The target was the YokE-like PH domain-containing protein from Streptococcus.

Target sequence: MFLKYEEVIEFLKEKEIYSEDSKVIWATKRIGRSSTNAYFLLIFSSDRLIVIGVSAMGKPEEVLDVIEVADMERCEFKKKLLMGYQLTIETKESKSTTLHVNKAMVGTKWHKENFESIQGNNFDYVTFT

Starting nanobody, numbered sequentially along the chain: QVQLVESGGGLVQAGGSLRLSCAASGSISKYYSMGWYRQAPGKQRELVAAIYRGGSINYADSVKGRFTLSRDNAKNTVYLQMNSLKPEDTAVYYCNVLQFFEYWGQGTQVTVSS

This is the structural model for those sequences.
């Protein structure tokens, strides 16, 4: 999946949700019993987590959710095999999702850099275990 | 946010048919599965039928051959055609949509009399 960081920034500015403290990463979710994966862009900032849906061409397409940090109960990366992590997000309204994040993403050097920034405790609501 | 509107439930005699509809609204252009679950009194909620992105469909064994799930992608709507209904199909039927989070409808009652 090849996507330039400035394309993501332009999308966020067009939607009037850009923040300079934002860190963007890719995340995936296995759907159903098929081998189909859903792809999301997750935008971490100091006060919220923004979820972006992508087109078949891997471009930002739609804001799917804006999760305020005040409404978040859990945002936890758990290390799995190799460069893989399981990301669990839970809200105070009992909504939950589990995603997979691979630290290494082909064609998106910014993804690894941003992931390492998140891993380095840039956001108090994010935990690594 | 996803809002779900269910319709088509009701009372029907055994052997009859009903068609349930679930229309999803809001920002769901990227939803990954849609379908139906049901819950009879005193029982756990169970899958009836779901269609996944990519087109695969999963049916509960108890409804295979009698129920047909279909989807109108342009309208973000799924339909459950229920034929050859039996008293044991009596339940509240819930629409379910999976996008980033999982969403549920309020449910529609289906009652099959003998």
């Amino acid at each position: 999946m090849f996507l330039k960081y400035e394309e993501v920034i332009e999308f966020l500015k067009e939607k009037e949700i850009y923040s300079e403290d934002s860190k963007v990463i890719w995340a995936t979710k296995r759907i159903g019993r098929s081998s189909t994966n859903a792809y999301f862009l997750l935008i971490f900032s100091s006060d919220r987590l923004i979820v972006i849906g992508v087109s078949a061409m891997g471009k930002p397409e739609e804001v799917l959710d804006v999760i305020e940090v005040a409404d978040m109960e859990r945002c936890e990366f758990k290390k799995k095999l190799l460069m893989g992590y399981q990301l669990t997000i839970e809200t105070k309204e009992s909504k939950s999702t589990t995603l997979h994040v691979n630290k290494a993403m082909v064609g998106t050097k910014w993804h690894k850099e941003n992931f390492e920034s998140i891993q380095g405790n840039n956001f108090d609501y994010v935990t690594f275990t | 946010q996803v809002q779900l509107v269910e319709s088509g439930g009701g009372l029907v005699q055994a052997g009859g048919s009903l068609r349930l509809s679930c229309a999803a609204s809001g920002s769901i252009s990227k939803y990954y599965s849609m379908g139906w679950y049901r819950q009879a009194p005193g029982k756990q909620r169970e899958l009836v039928a779901a269609i996944y992105r990519g087109g695969s469909i999963n049916y509960a064994d108890s409804v295979k051959g009698r129920f047909t799930l279909s989807r109108d992608n342009a309208k973000n709507t799924v339909y459950l055609q229920m034929n050859s209904l039996k008293p044991e199909d009596t339940a509240v039927y819930y629409c379910n949509v999976l996008q980033f989070f999982e969403y549920w409808g309020q449910g529609t009652q289906v009652t099959v009399s003998s």

All structures and binding effects described here were predicted by computation, and none was measured.

The first design changed two CDR1 residues of the nanobody, Ile28 to Val and Tyr32 to Phe. Ile28 had no lasting contact with the target, while Tyr32 rested against target Ile31, Ala38 and Phe40. The pair was expected to leave affinity about the same, so the starting nanobody remained the reference, the best design so far. Phe32 kept the same partners, suggesting that the ring mattered more than its hydroxyl.

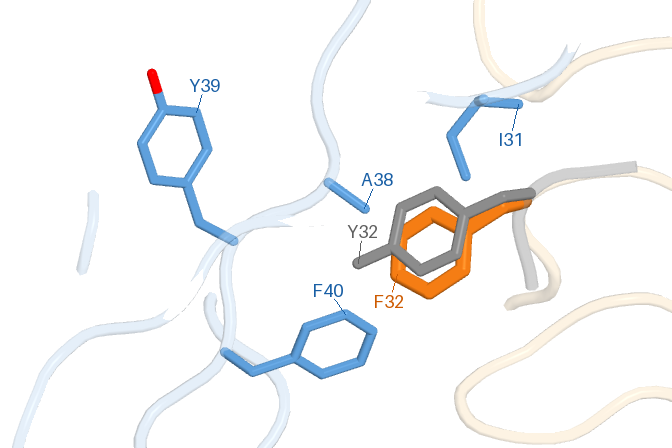
Tyr32 to Phe, with the old side chain in gray, the new one in orange, and target Ile31, Ala38, Tyr39 and Phe40 in blue. The close-ups each come from a single predicted structure, whose polar contacts are dashed; the text counts only contacts that most of the models share.

Next came Ser33 to Asn, also in CDR1, where the serine only grazed target Ile31. No real change in affinity was expected, and the mutation was dropped. The larger amide also just brushed Ile31, apparently finding nothing more to hold.

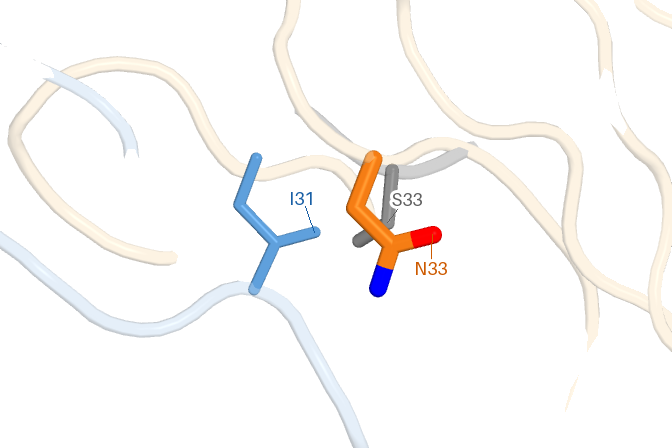
Ser33 to Asn, beside target Ile31.

In CDR3, Tyr103 to Asp replaced a ring in faint contact with target Asp65. Predicted affinity held level, and the tyrosine stayed. Asp103 formed a salt bridge with target Lys95, but the attraction may only have repaid the cost of drawing the charges out of water.

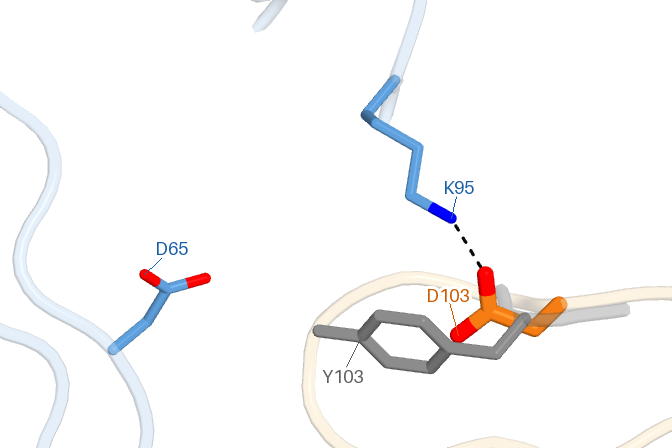
Tyr103 to Asp, with target Asp65 and Lys95.

Another design combined Ser29 to Leu in CDR1 with Phe101 to Tyr in CDR3. Ser29 had no stable partner, whereas Phe101 lay against target Ile67, Thr91, Lys95, Ser96 and Thr97. This design was expected to bind much like the reference and was set aside. Leu29 stayed free. Tyr101 hydrogen-bonded to target Asp65 but left Ile67 and Thr91, and the neighboring binder Phe100 lost target Ile89, so a polar gain perhaps offset lost packing.

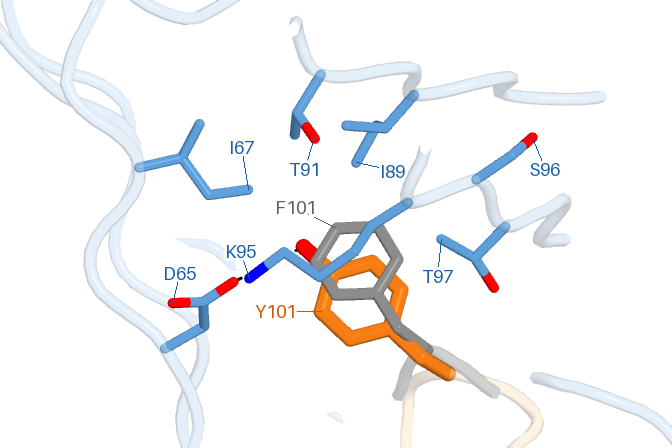
Phe101 to Tyr, among target Asp65, Ile67, Thr91, Lys95 and Thr97.

In CDR2, Asn58 to Ser shortened a side chain that just reached target Arg33. Affinity was expected to stay similar, and the reference stood. Ser58 made no consistent contact, which implied that the original touch had contributed little.

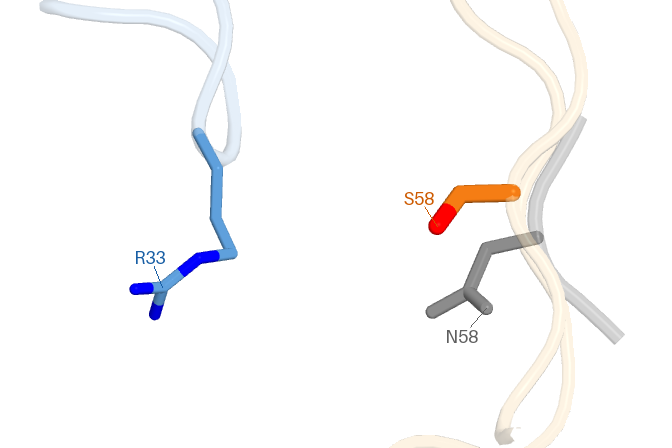
Asn58 to Ser, near target Arg33.

Asn58 to Ile was then paired with Phe101 to Ile, altering both the binder's light touch on target Arg33 and its ring beside target Ile67, Thr91 and Lys95 through Thr97. Together they were expected to reduce affinity sharply, and neither was kept. The nanobody could not be placed reliably on the target, so there were no new contacts to interpret. A branched side chain may have been a poor substitute for the flat ring at 101, although the two mutations were not separated.

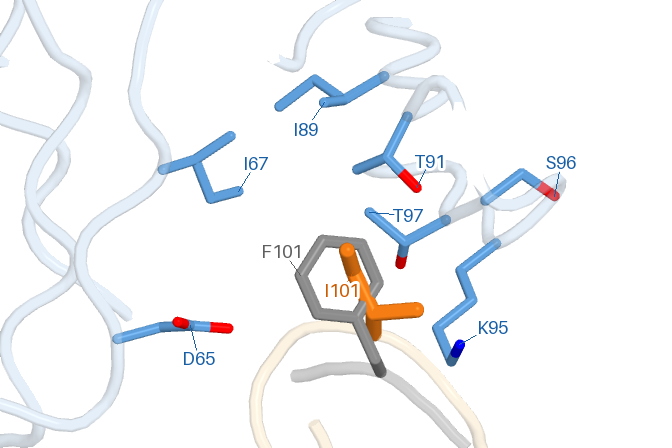
Phe101 to Ile, with target Ile67, Ile89, Thr91, Lys95 and Thr97.

Back in CDR1, Ser27 to Phe and Lys30 to Val replaced two polar residues that lacked any persistent target contact. The expected effect on affinity was negligible, and the reference was retained. Phe27 now leaned on target Glu62, and Val30 on Glu62 and Leu64. These contacts were probably too peripheral to bury much hydrophobic surface.

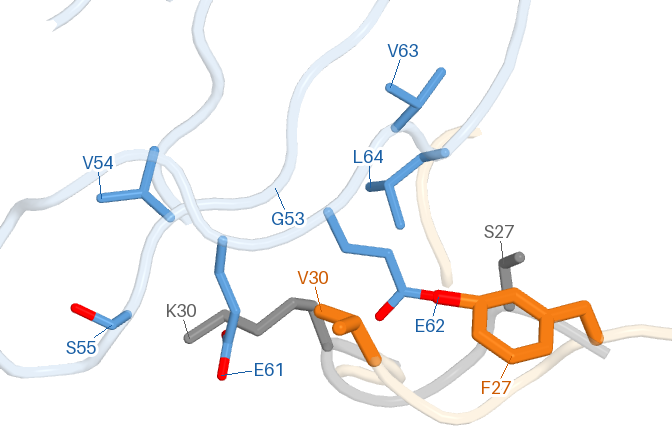
Ser27 to Phe and Lys30 to Val, near target Glu61, Glu62, Val63 and Leu64.

The following design carried Tyr32 to His in CDR1 and Phe100 to Arg in CDR3. Tyr32 had covered target Ile31, Ala38 and Phe40. Phe100 had sat in a pocket formed by the target's strands, among Phe40, Leu42, Val51, Ile89, Thr97 and Leu99, with a backbone hydrogen bond to Thr97. The mutations were expected to reduce affinity greatly and were discarded. No dependable binding arrangement emerged. Burying arginine's charge among nonpolar side chains would plausibly have been costly, though the smaller, more polar ring at 32 could also have contributed.

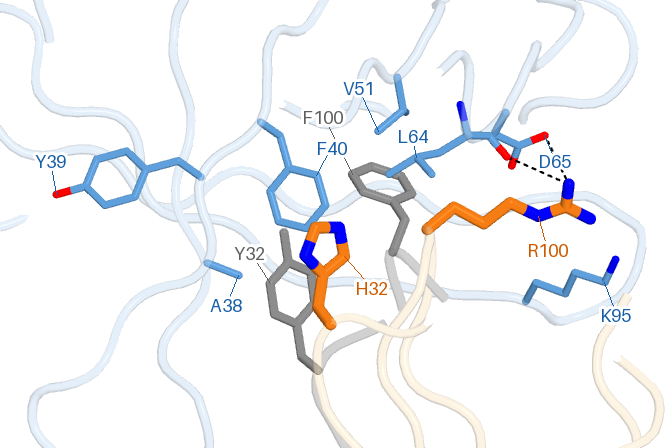
Phe100 to Arg and Tyr32 to His, with target Ala38, Phe40, Val51, Leu64 and Asp65.

Phe101 to Gly, made alone, removed the CDR3 side chain that met target Ile67, Thr91 and Lys95 through Thr97. A large reduction in affinity was expected, so Phe101 stayed. The modelled complex was too uncertain to show contacts, but here the loss belonged to a single position. Glycine presumably gave up the ring's packing and may also have loosened the loop.

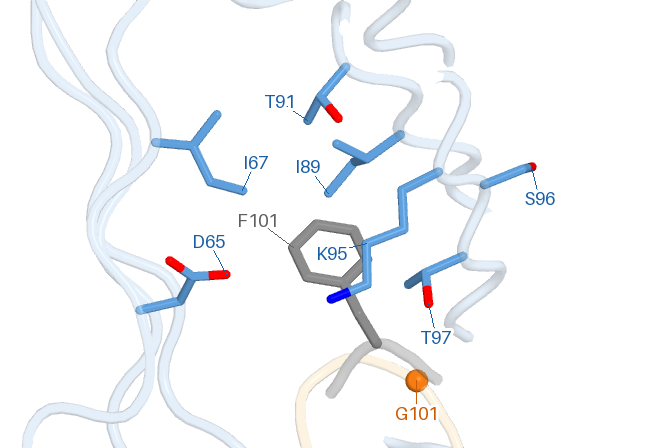
Phe101 to Gly, facing target Ile67, Thr91, Lys95, Ser96 and Thr97.

Tyr32 to Trp and Phe100 to Ser came together, enlarging the binder's ring over target Ile31, Ala38 and Phe40 while removing the one in the hydrophobic pocket. This combination was expected to reduce affinity and was not carried forward. The nanobody shifted, with Trp32 trading target Phe40 for Leu64. Ser100 kept Val51 and the backbone bond to Thr97, and hydrogen-bonded to target Asp65, while binder Tyr103 gained a hydrogen bond to target Lys95. The polar gains seemingly could not make up for a mostly vacant pocket, though tryptophan's share was unknown.

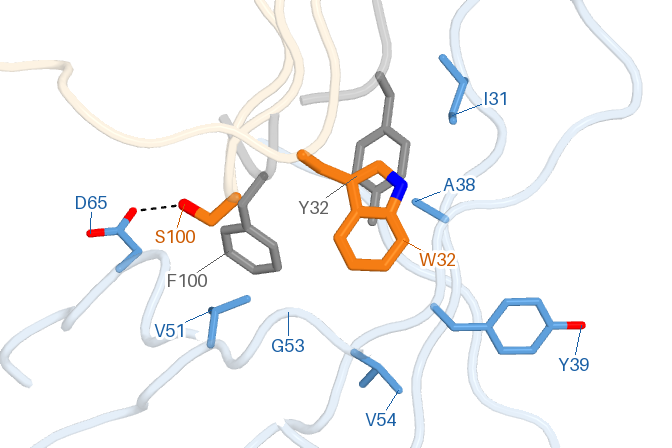
Phe100 to Ser and Tyr32 to Trp, with target Ile31, Ala38, Val51 and Asp65.

Leu98 to Glu put an acid in CDR3 where leucine had rested against target Lys29. It was expected to enhance affinity, and this design became the reference. Glu98 still lay along Lys29, now with a salt bridge, and it also touched target Ile31 and hydrogen-bonded to the backbone of target Gly32. In the binder's framework, Leu47 gained contact with target Arg33. Glutamate probably suited the site because its carbon stem preserved packing while its carboxylate reached polar partners that leucine could not use.

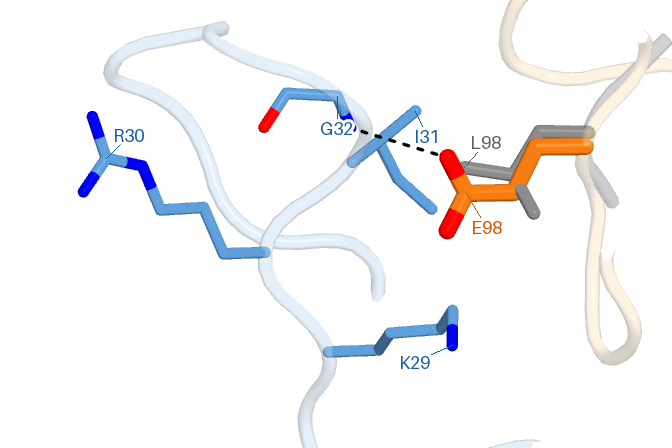
Leu98 to Glu, beside target Lys29, Arg30, Ile31 and Gly32.

On that background, Glu98 to Asp shortened the binder's link to target Lys29, Ile31 and Gly32, and Phe100 to His changed the ring in the pocket. The pair was expected to reduce affinity, leaving the reference in place. Asp98 held the salt bridge but no longer reached Ile31 or Gly32. His100 hydrogen-bonded to target Asp65 and touched Leu64, abandoning Leu42, Ile89 and Leu99. Binder Gln99 gained a backbone hydrogen bond to target Lys29, while binder Phe101 lost target Thr91. Shorter reach, a more polar pocket residue or both could have been responsible.

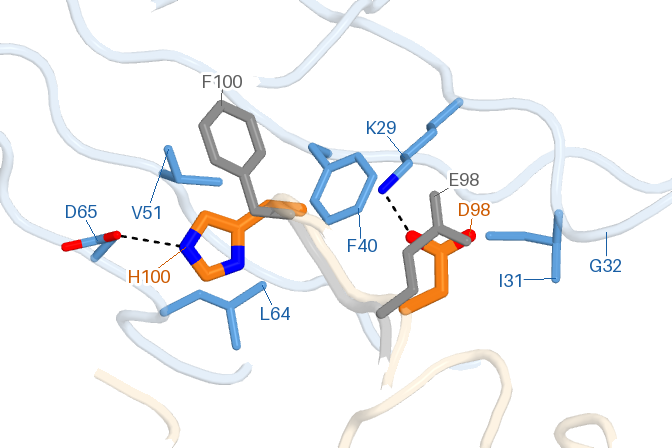
Phe100 to His and Glu98 to Asp, with target Lys29, Ile31, Gly32, Phe40, Val51 and Asp65.

Phe101 to Glu replaced the CDR3 ring that, in this reference, touched target Ile67, Ile89, Thr91 and Lys95 through Thr97. Reduced affinity was expected, and the mutation was rejected. Glu101 formed a salt bridge with Lys95 but sat close to the like charge of target Asp65 and lost the ring's other partners. Binder Phe100 also slipped from target Leu42 and Ile89 toward Leu64. An aromatic ring at 101 thus appeared to supply packing that a charge pair could not replace.

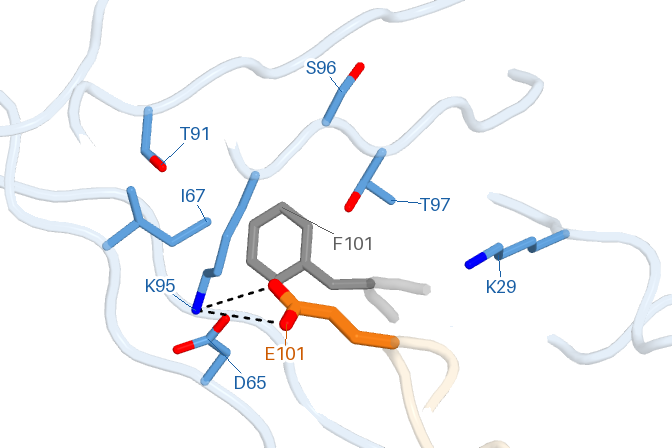
Phe101 to Glu, among target Asp65, Ile67, Thr91 and Lys95.

In CDR2, Tyr52 to Phe took the hydroxyl off a ring lying against target Ile31 and Ser34. Affinity was expected to be essentially unchanged, and tyrosine was retained. Phe52 touched the same loop residues, so the hydroxyl seemed dispensable in this setting.

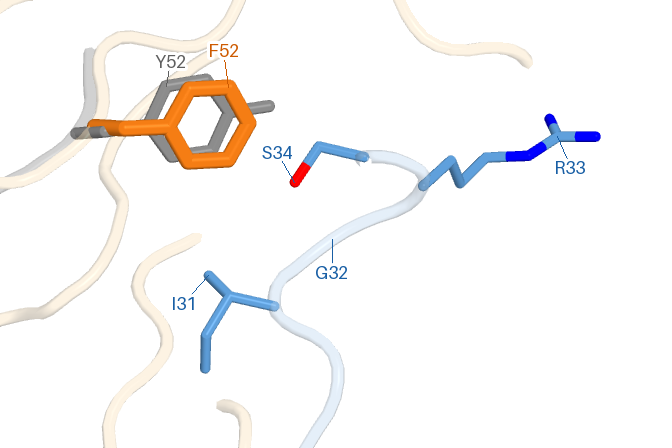
Tyr52 to Phe, along target Ile31, Gly32, Arg33 and Ser34.

Tyr32 to Lys exchanged the CDR1 ring over target Ile31, Ala38 and Phe40 for a flexible, charged chain. This mutation was expected to reduce affinity and was left behind. Lys32 still reached Ile31 and Ala38 but lost Phe40. Since phenylalanine had been tolerated here, ring-to-ring packing was the likely missing ingredient.

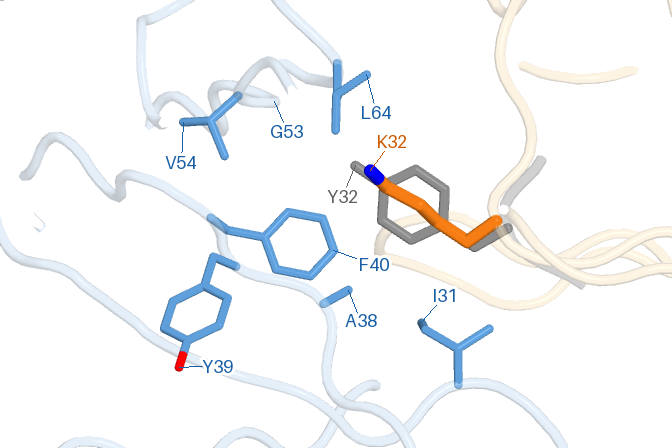
Tyr32 to Lys, with target Ile31, Ala38, Phe40 and Leu64.

Asn58 to Asp in CDR2 was combined with Phe100 to Ile in CDR3. The asparagine had skimmed target Arg33, and the phenylalanine had filled the pocket as far as target Leu42, Ile89 and Leu99. The design was expected to enhance affinity, and both mutations joined Glu98 in the reference. Asp58 still hardly met Arg33, and Ile100 kept only target Phe40, Val51 and Thr97, including the backbone bond.

Elsewhere in the binder, Tyr32 gained target Leu64, Arg53 formed a salt bridge with target Glu62, and Gln99 hydrogen-bonded to target Asp65. Meanwhile, Tyr52 lost target Ile31, and Glu98 lost both its packing and its salt bridge with target Lys29. A smaller but still hydrophobic residue at 100 may have let the nanobody settle differently, although neither mutation was tested alone.

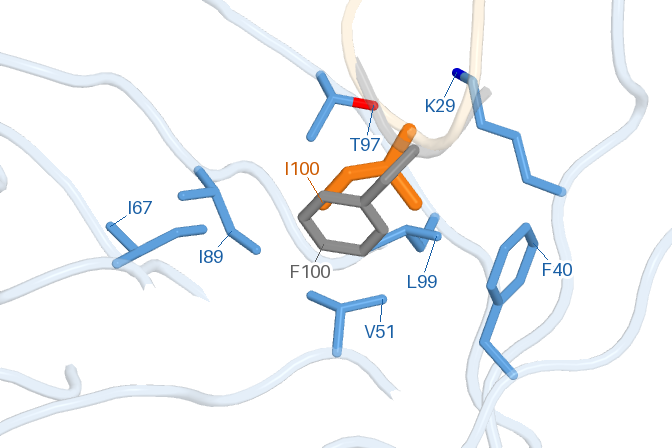
Phe100 to Ile, among target Phe40, Val51, Ile89, Thr97 and Leu99.

Gly54 to Asp, at a CDR2 position with no regular target partner, was then joined by Ile100 to Phe, where isoleucine had touched target Phe40, Val51 and Thr97. These mutations were expected to reduce affinity, so the reference held. Asp54 found no partner. Phe100 regained its earlier pocket contacts and added a backbone hydrogen bond to target Lys29, and the salt bridge from binder Glu98 returned. However, the links that binder Tyr32, Arg53 and Gln99 had just gained disappeared. That reversal, with Asp58 still present, pointed toward Ile100 as the source of the earlier gain, though a penalty from Asp54 could not be excluded.

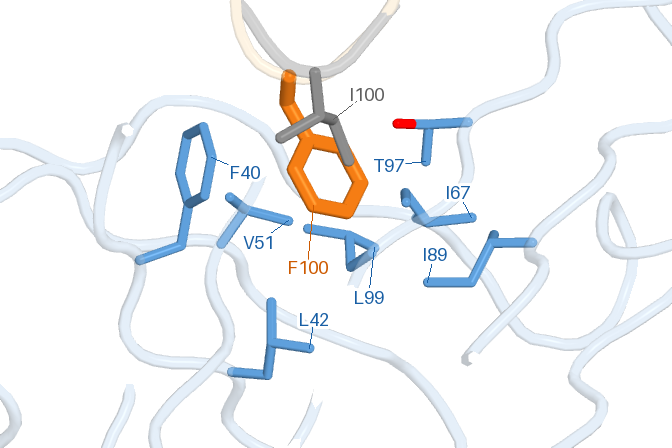
Ile100 to Phe, among target Phe40, Leu42, Val51, Ile89, Thr97 and Leu99.

The best design overall therefore carried Asn58 to Asp, Leu98 to Glu and Phe100 to Ile. Together these were expected to enhance affinity greatly over the starting nanobody, and the interface was modelled with moderate confidence.

Its sequence was: QVQLVESGGGLVQAGGSLRLSCAASGSISKYYSMGWYRQAPGKQRELVAAIYRGGSIDYADSVKGRFTLSRDNAKNTVYLQMNSLKPEDTAVYYCNVEQIFEYWGQGTQVTVSS

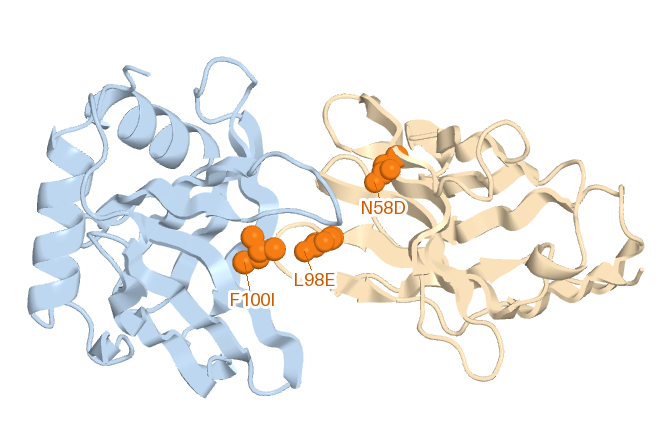
The whole final complex, with the target in pale blue, the binder in pale orange and the side chains that differ from the start as orange spheres.

For this target, the predictions favored an interface carried by CDR3 and supported by an aromatic ring at binder position 32, over target Ile31, Ala38 and Phe40. At binder position 98 they favored glutamate, long enough to reach the backbone of target Gly32. Position 100 called for a hydrophobic side chain against target Phe40, Val51 and Thr97, with isoleucine in the best design, and position 101 for phenylalanine or tyrosine along target Lys95 through Thr97. Around that core, the best design linked binder Arg53 to target Glu61 and Glu62, binder Gln99 to target Asp65, and binder Tyr103 to target Lys95.

The designs to avoid were those with a polar or charged residue at binder position 100, no ring at 101, or lysine at 32. Extra contacts at the edges made little difference to predicted affinity, and new hydrogen bonds or salt bridges did not rescue designs that had turned the hydrophobic core polar.